Client: The target is GTP cyclohydrolase from Actinomycetes: MFLLLLHYDDGVLGELDALIPEHYAYVDRHMEAGTFLLTARRDPRVGGVILADGTDRARIEEITAEDPFLRTGRVRYEIIAIEPTRSALAGITV

The starting nanobody, numbered sequentially, is: QVQLVESGGGLVQAGGSLRLSCGASGTISSIVLMGWYRQASGKQRELVASIYSSGRIDYADSVKGRFTISRDNAKNTVYLQMNSLKPEDTAVYYCKAATTESEILETYWGQGTQVTVSS

Predicted structure:
Amino acid sequence: MFLLLLHYDDGVLGELDALIPEHYAYVDRHMEAGTFLLTARRDPRVGGVILADGTDRARIEEITAEDPFLRTGRVRYEIIAIEPTRSALAGITV
Amino acid sequence: QVQLVESGGGLVQAGGSLRLSCGASGTISSIVLMGWYRQASGKQRELVASIYSSGRIDYADSVKGRFTISRDNAKNTVYLQMNSLKPEDTAVYYCKAATTESEILETYWGQGTQVTVSS
Repeated sequence: MFLLLLHYDDGVLGELDALIPEHYAYVDRHMEAGTFLLTARRDPRVGGVILADGTDRARIEEITAEDPFLRTGRVRYEIIAIEPTRSALAGITV
Repeated sequence: QVQLVESGGGLVQAGGSLRLSCGASGTISSIVLMGWYRQASGKQRELVASIYSSGRIDYADSVKGRFTISRDNAKNTVYLQMNSLKPEDTAVYYCKAATTESEILETYWGQGTQVTVSS
């Protein structure tokens, strides 16, 4: 399982807002595939969070590289491998 | 840091061919994707072709069958063979790379190379 942290450069929000329809289509494709389990906006809006299922880091890297937000050159992903130890949420294998 | 350098742009007659090259240099721990985008005057930048480390290739519908993306892993270089060029292919072509290092995935852009297709 992977925790994906999106990091936005200062002043990119307007550019991201124009890409939101394509970004949501990207997110929805991977949610329908069962790879993305949760997405969230950070507060304040300096990035986002995606919880991704799977064990293959190389595959997760390729999936994140599809994100239309990366067209800006002002968004980075941090890709953190995690092992769930406890969950109150359904669908998380501990 | 990664630096991308495009070459091979220019003026070509409709129906002609060009080959673009993009070399990646600098501190490169892992390349996830390399590819090409283009921006015509007054238009948004659009995907042309991408090649992933897995060998997966994506093309824009408008270039399928005419353009071929390929990669030389030893040189960290991506190529775009553009055949049967049309005036509508006129644009600035940008190389893009997505790389990972220390759990961080980032993207880099080249400066662009002009392709002009005359009738």

Consultant: All the structures and binding outcomes here are computed predictions, not measurements.

Client: What happens to predicted binding in the nanobody's Y52K mutant?

Consultant: It likely goes down. In CDR2, Y52 rests against target E62. Lysine keeps that contact and forms a salt bridge with target E66, but binder R56 loses its own bridge to E66, so the new charge may merely displace an existing partner. The starting design remains the reference, meaning the best so far, on which each mutant is built.

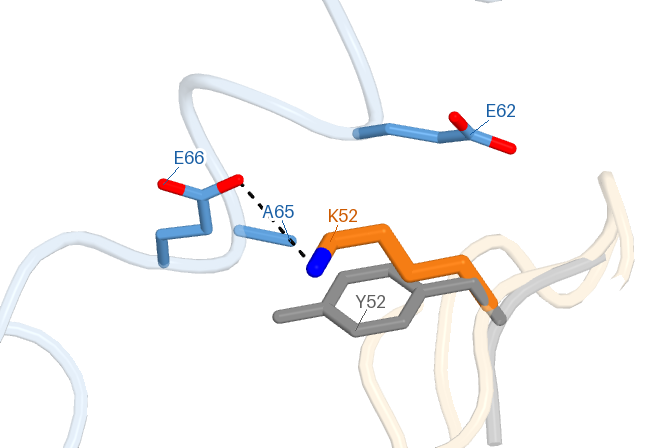
Y52K, with the old side chain gray, the new one orange, and target E62, A65 and E66 blue. In every panel, a dashed line is a polar contact in that particular model; the description keeps to bonds found in a majority of the models.

Client: Is the S53Y/L105N mutant expected to bind less well than the reference?

Consultant: Yes, far less well, by prediction. S53 in CDR2 only grazes target E62, while L105 in CDR3 nestles against target E61, L70 and I79. The mutant cannot be placed reliably. A polar asparagine may suit that largely hydrophobic site poorly, though the bulky tyrosine could also matter.

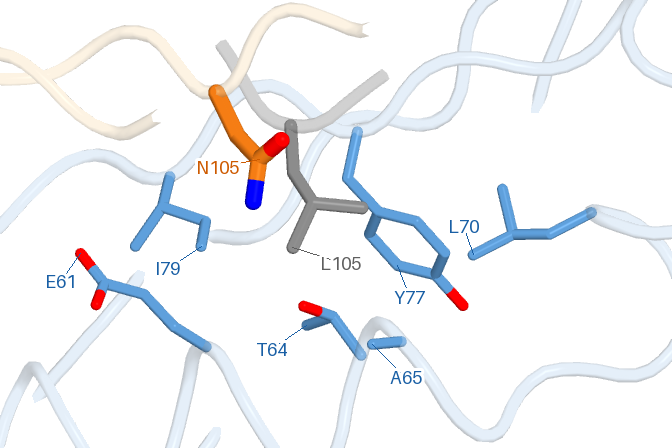
L105N among target E61, L70, Y77 and I79.

Client: What is the impact of Y52N on computed binding strength?

Consultant: Predicted strength decreases. Asparagine still touches target E62, as tyrosine does, so the contacts alone don't explain the drop. Together with the lysine result, it suggests that a broad aromatic surface is useful here.

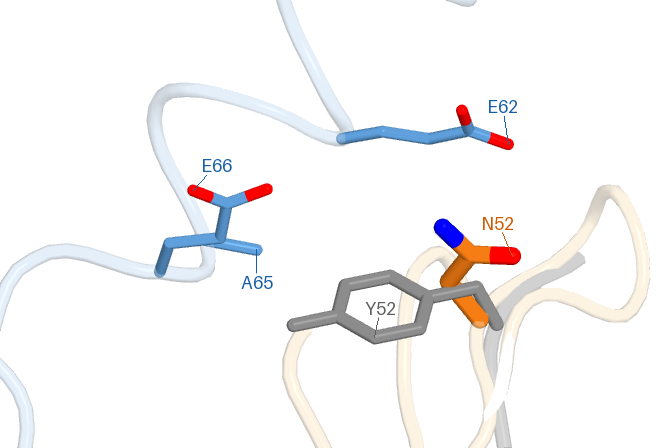
Y52N beside target E62, A65 and E66.

Client: Does E103R leave binding unchanged?

Consultant: Yes, roughly, in the prediction. In CDR3, E103 forms a salt bridge with target R57 but lies near the negative target E78. Arginine bridges to E78 instead, and the backbone hydrogen bond with target I79 persists. Trading one ion pair for another probably evens out. The reference keeps E103.

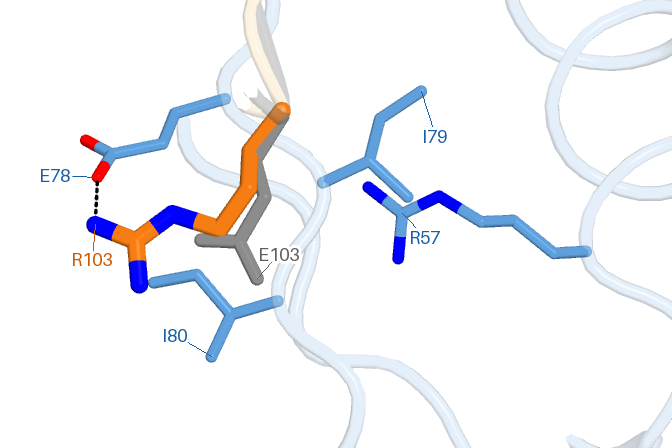
E103R with target R57, E78 and I79.

Client: Would the A98N/I104D mutant's predicted binding be weaker than the reference's, or stronger?

Consultant: Weaker, most likely. Both mutations are in CDR3. N98 makes fuller contact with target A65 than alanine does. I104 lies across target R76 and E78, where aspartate gains a salt bridge to the former but faces the latter's like charge. Binder E103 also loses its bridge to target R57, and binder L105 and T107 lose interactions with target L70. These costs may outweigh the gains, but neither mutation can be singled out.

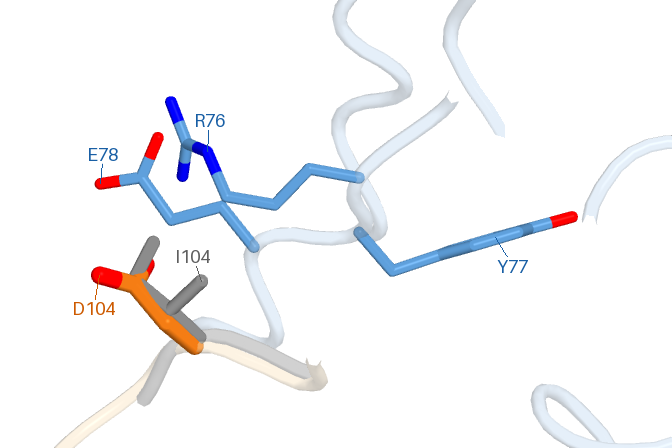
I104D against target R76, Y77 and E78.

Client: Suppose Y52W were present. Would the nanobody be expected to become a poorer binder?

Consultant: No, it is predicted to be a better one. Where tyrosine meets target E62, tryptophan extends along the helix to A65 and E66. The backbone of binder S53 gains a hydrogen bond to E62 and binder L105 reaches A65, although binder E103 loses its bridge to target R57. The larger ring seems to cover this helix better than tyrosine, lysine or asparagine. Y52W joins the reference.

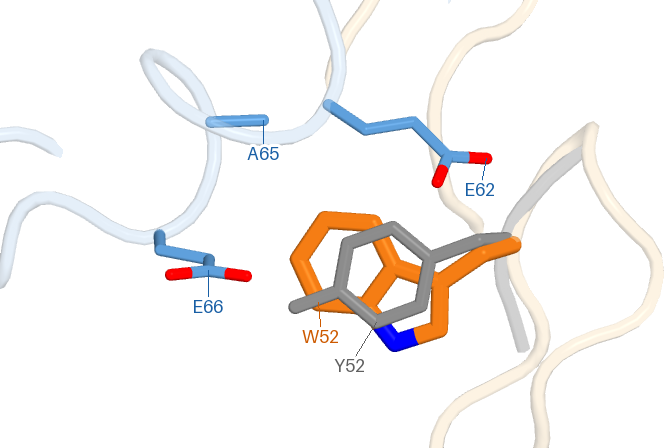
Y52W alongside target E62, A65 and E66.

Client: What happens to modelled binding with V32A and L105F?

Consultant: It likely falls sharply. In the reference, V32 of CDR1 leans on target E61 and E62, and L105 fits among target E61, A65, L70 and I79. No dependable arrangement emerges for the mutant. Alanine may leave a gap, phenylalanine may crowd the leucine's site, or both.

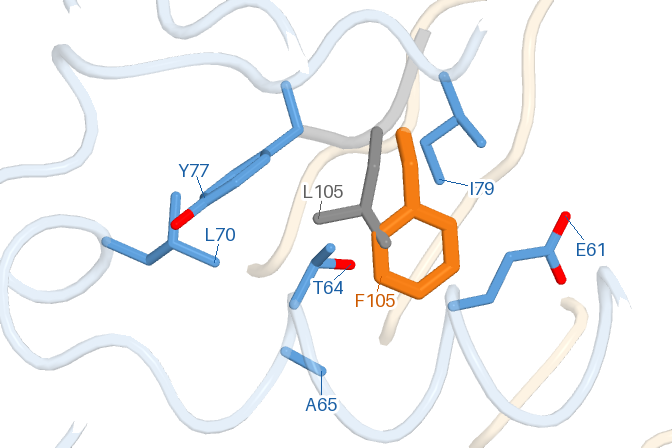
L105F among target E61, A65, L70 and I79.

Client: Is the V32A/T100Y mutant expected to bind less well than the reference?

Consultant: Yes, predicted binding is much weaker. V32 and the CDR3 residue T100 both touch target E61 in the reference, but the mutant's placement is uncertain. V32A recurs in a large loss, which suggests that the valine matters, though a bulky substitution accompanies it each time.

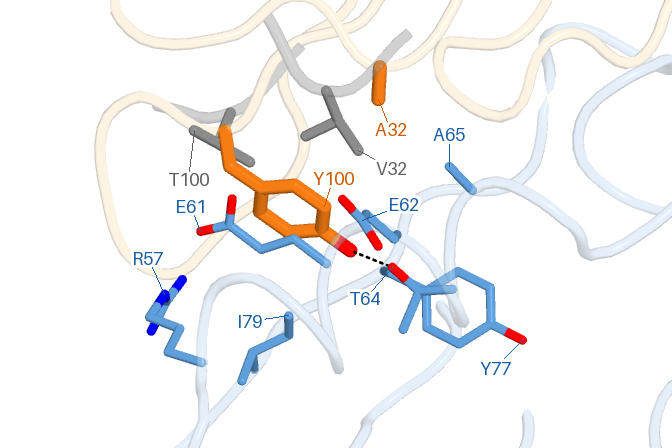
V32A and T100Y near target R57, E61 and E62.

Client: How do W52Y and E103V together affect predicted binding strength?

Consultant: Computed strength decreases. Returning to tyrosine gives up contact with target A65. Binder S53 loses its backbone bond to target E62, and binder L105 its contact with target L70. V103 removes the like-charge pairing with target E78 and keeps the backbone bond to target I79. Given the Y52W result, losing tryptophan is the likelier cause.

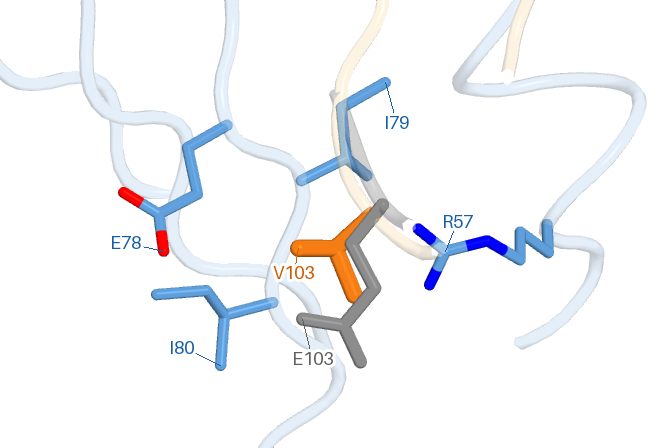
E103V beside target R57, E78 and I79.

Client: Do E106R and T107V leave binding unchanged?

Consultant: No, predicted binding goes up. In CDR3, R106 retains glutamate's contact with target R76 and adds a hydrogen bond to the backbone of target G73, in a loop. V107 sits against target L70 as threonine does, with a methyl in place of the hydroxyl, plausibly a better match for leucine. Either mutation could be responsible, and both enter the reference.

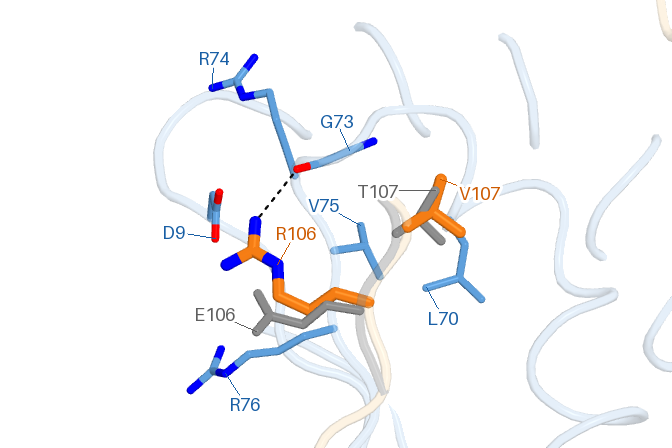
E106R and T107V with target D9, L70, G73 and R76.

Client: Would the S54D/R106P mutant's predicted binding be weaker or stronger?

Consultant: Far weaker, most likely. S54 in CDR2 hydrogen-bonds to target E62 through both backbone and side chain, and aspartate would set acid against acid. Proline would remove the arginine's reach to target G73 and might distort the neighboring backbone pairing of binder L105 with target Y77. Both ideas are inferences, as the mutant has no trustworthy bound structure.

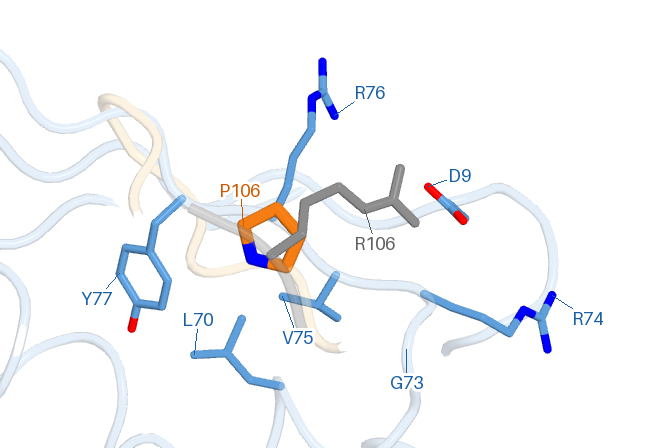
R106P overlaid on the reference's pose, near target G73, R76 and Y77.

Client: Suppose I104K and V107T were present. Would a poorer binder be predicted?

Consultant: Yes, a poorer one is expected. K104 loses isoleucine's contacts with target R76 and E78 and puts a positive charge near R76. T107 still touches target L70 and adds a hydrogen bond to its backbone. Repulsion and lost packing at 104 are plausible causes, but giving up valine may contribute.

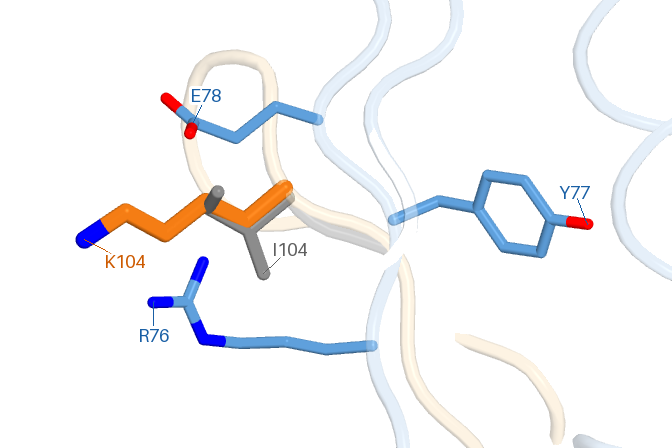
I104K next to target R76, Y77 and E78.

Client: What happens to computed binding in the S54Y/I104D mutant?

Consultant: It likely drops a long way. Y54 touches target E62 without serine's hydrogen bonds, and neighboring binder S53 loses its bonds to E62 too. D104 again bridges to target R76 but no longer lies against target E78. The salt bridge apparently cannot make up for these losses.

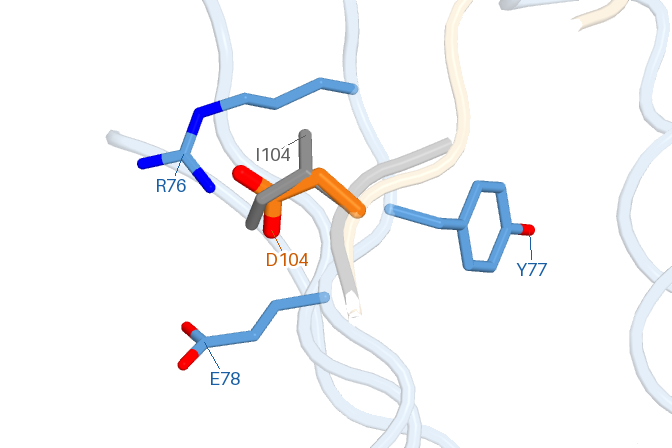
I104D facing target R76, Y77 and E78.

Client: Is the S54K/R106W mutant expected to bind less well than the reference?

Consultant: Yes, far less well in the prediction, and its contacts cannot be assigned. Lysine complements the charge of target E62 but may not fit where the small serine bonds. Tryptophan may forfeit the arginine's bond to target G73. Their effects cannot be separated.

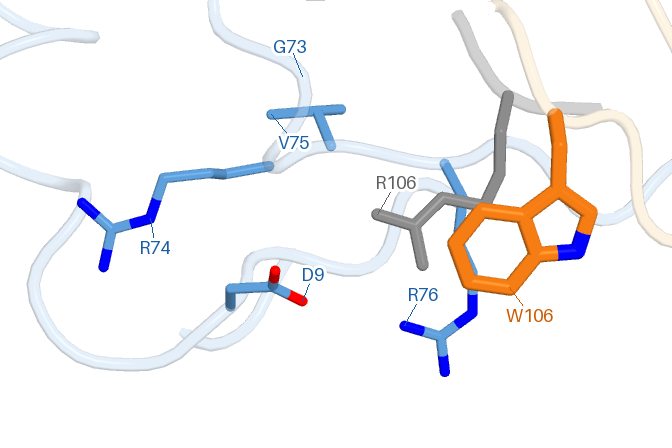
R106W near target D9, G73 and R76.

Client: What is the impact of S30R with S54N?

Consultant: Modelled binding strength decreases. In CDR1, S30 only brushes target E61, whereas arginine forms a salt bridge with it and touches target A58. N54 keeps a side-chain hydrogen bond to target E62, but its backbone bond disappears, as do the bonds from binder S53. The network around E62 seems worth more than the added ion pair.

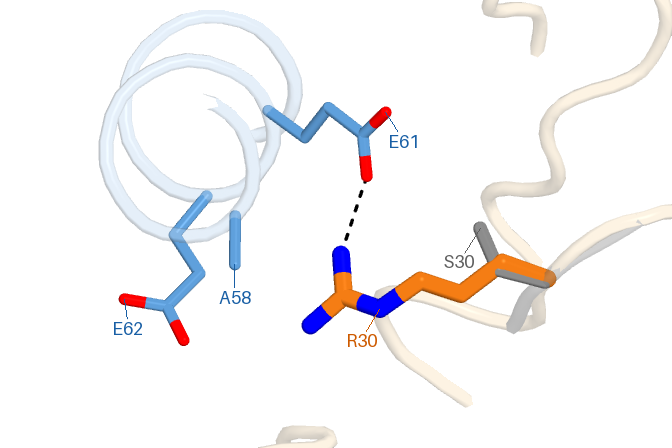
S30R with target A58, E61 and E62.

Client: Do S53K and L105I leave binding unchanged?

Consultant: No, computed binding goes down steeply. S53 hydrogen-bonds to target E62, but lysine finds no lasting partner, and binder S54 loses its backbone bond to E62. I105 keeps the backbone pairing with target Y77 and contact with target E61 and I79, yet misses A65 and L70. Both sites suffer, suggesting that shape matters beyond charge or hydrophobicity.

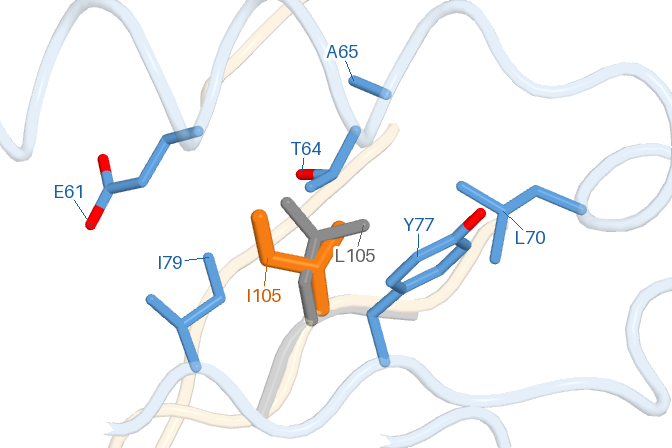
L105I among target E61, A65, L70 and I79.

Client: Would the L33E/S102G mutant's predicted binding be weaker or stronger?

Consultant: Stronger, most likely. Neither position 33 in CDR1 nor 102 in CDR3 holds a stable contact with the target, before or after. The only new feature is binder R106 approaching the like charge of target R76, so the contacts don't explain the gain. An effect on loop shape is possible, but speculative. The reference takes both mutations.

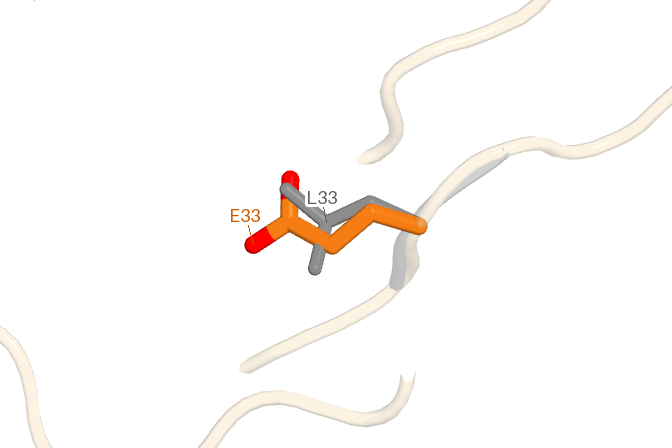
L33E, with no target residue near enough to be shown.

Client: Suppose S54D and V107N were present. Would modelled binding be poorer?

Consultant: Yes, much poorer, by prediction. D54 keeps the backbone bond to target E62 but replaces serine's side-chain bond with a like charge, and binder S53 loses its backbone bond to E62. N107 still touches target L70 and bonds to its backbone, at the price of valine's nonpolar surface. Repulsion is a likely factor, though it is not isolated.

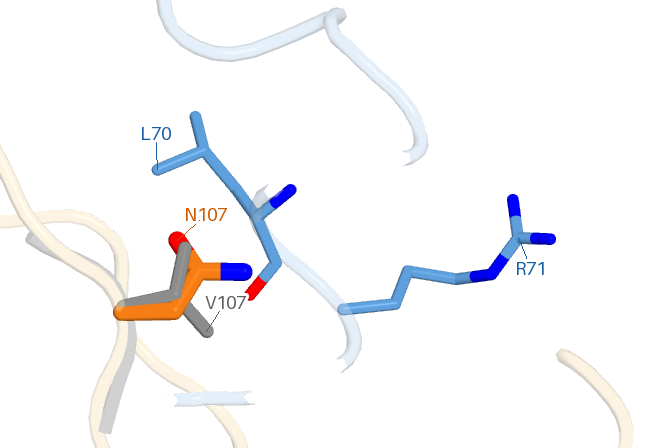
V107N beside target L70 and R71.

Client: What happens to predicted binding with L105Y and R106W?

Consultant: It likely goes down greatly. In the current reference, L105 sits between the target's helix and strand, while R106 lies on target R76 and forms a salt bridge with target D9. The mutant has no reliable placement. Tyrosine may be too large for the leucine's site, and tryptophan cannot supply that bridge.

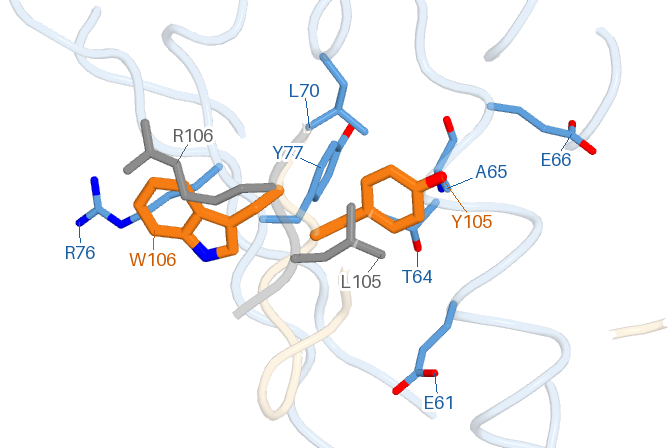
L105Y and R106W overlaid on the reference's pose, near target A65, L70, R76 and Y77.

Client: Which design comes out best overall?

Consultant: The one carrying L33E, Y52W, S102G, E106R and T107V. It is predicted to bind far better than the start, with a confidently modelled interface: QVQLVESGGGLVQAGGSLRLSCGASGTISSIVEMGWYRQASGKQRELVASIWSSGRIDYADSVKGRFTISRDNAKNTVYLQMNSLKPEDTAVYYCKAATTEGEILRVYWGQGTQVTVSS

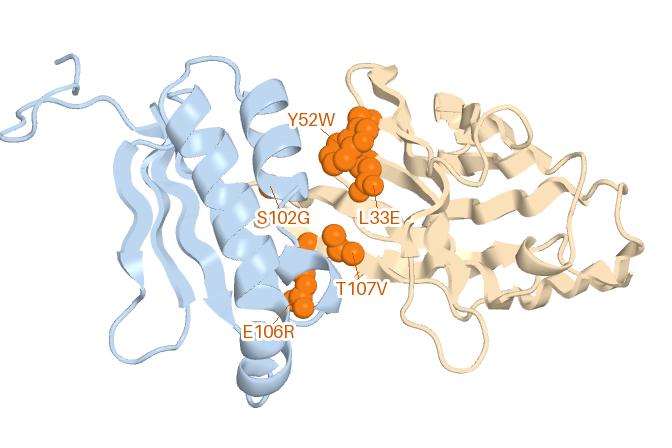
The final complex, with the target pale blue, the binder pale orange and side chains that differ from the start as orange spheres.

Client: What does this target want from a binder?

Consultant: Along the target's acidic helix, the predictions favor a broad aromatic at binder position 52 and small hydrogen-bonding serines at 53 and 54 around target E62. Binder V32 and T100 rest on target E61, binder R56 pairs with target E66, and framework Y37 and W109 meet target R71.

In CDR3, they favor backbone pairing from positions 103 and 105 to target I79 and Y77, with either charge tolerated at 103. The preferred side chains are isoleucine at 104, leucine at 105, and arginine with valine at 106 and 107. Binder E33 and G102 are favored as a pair, for unclear reasons.

The predictions argue against a smaller residue at 52, a charge at 104, shrinking V32, or replacing S53, S54 or L105, although all but the first rest on paired mutations. They also warn against adding a salt bridge at the expense of existing packing and hydrogen bonds.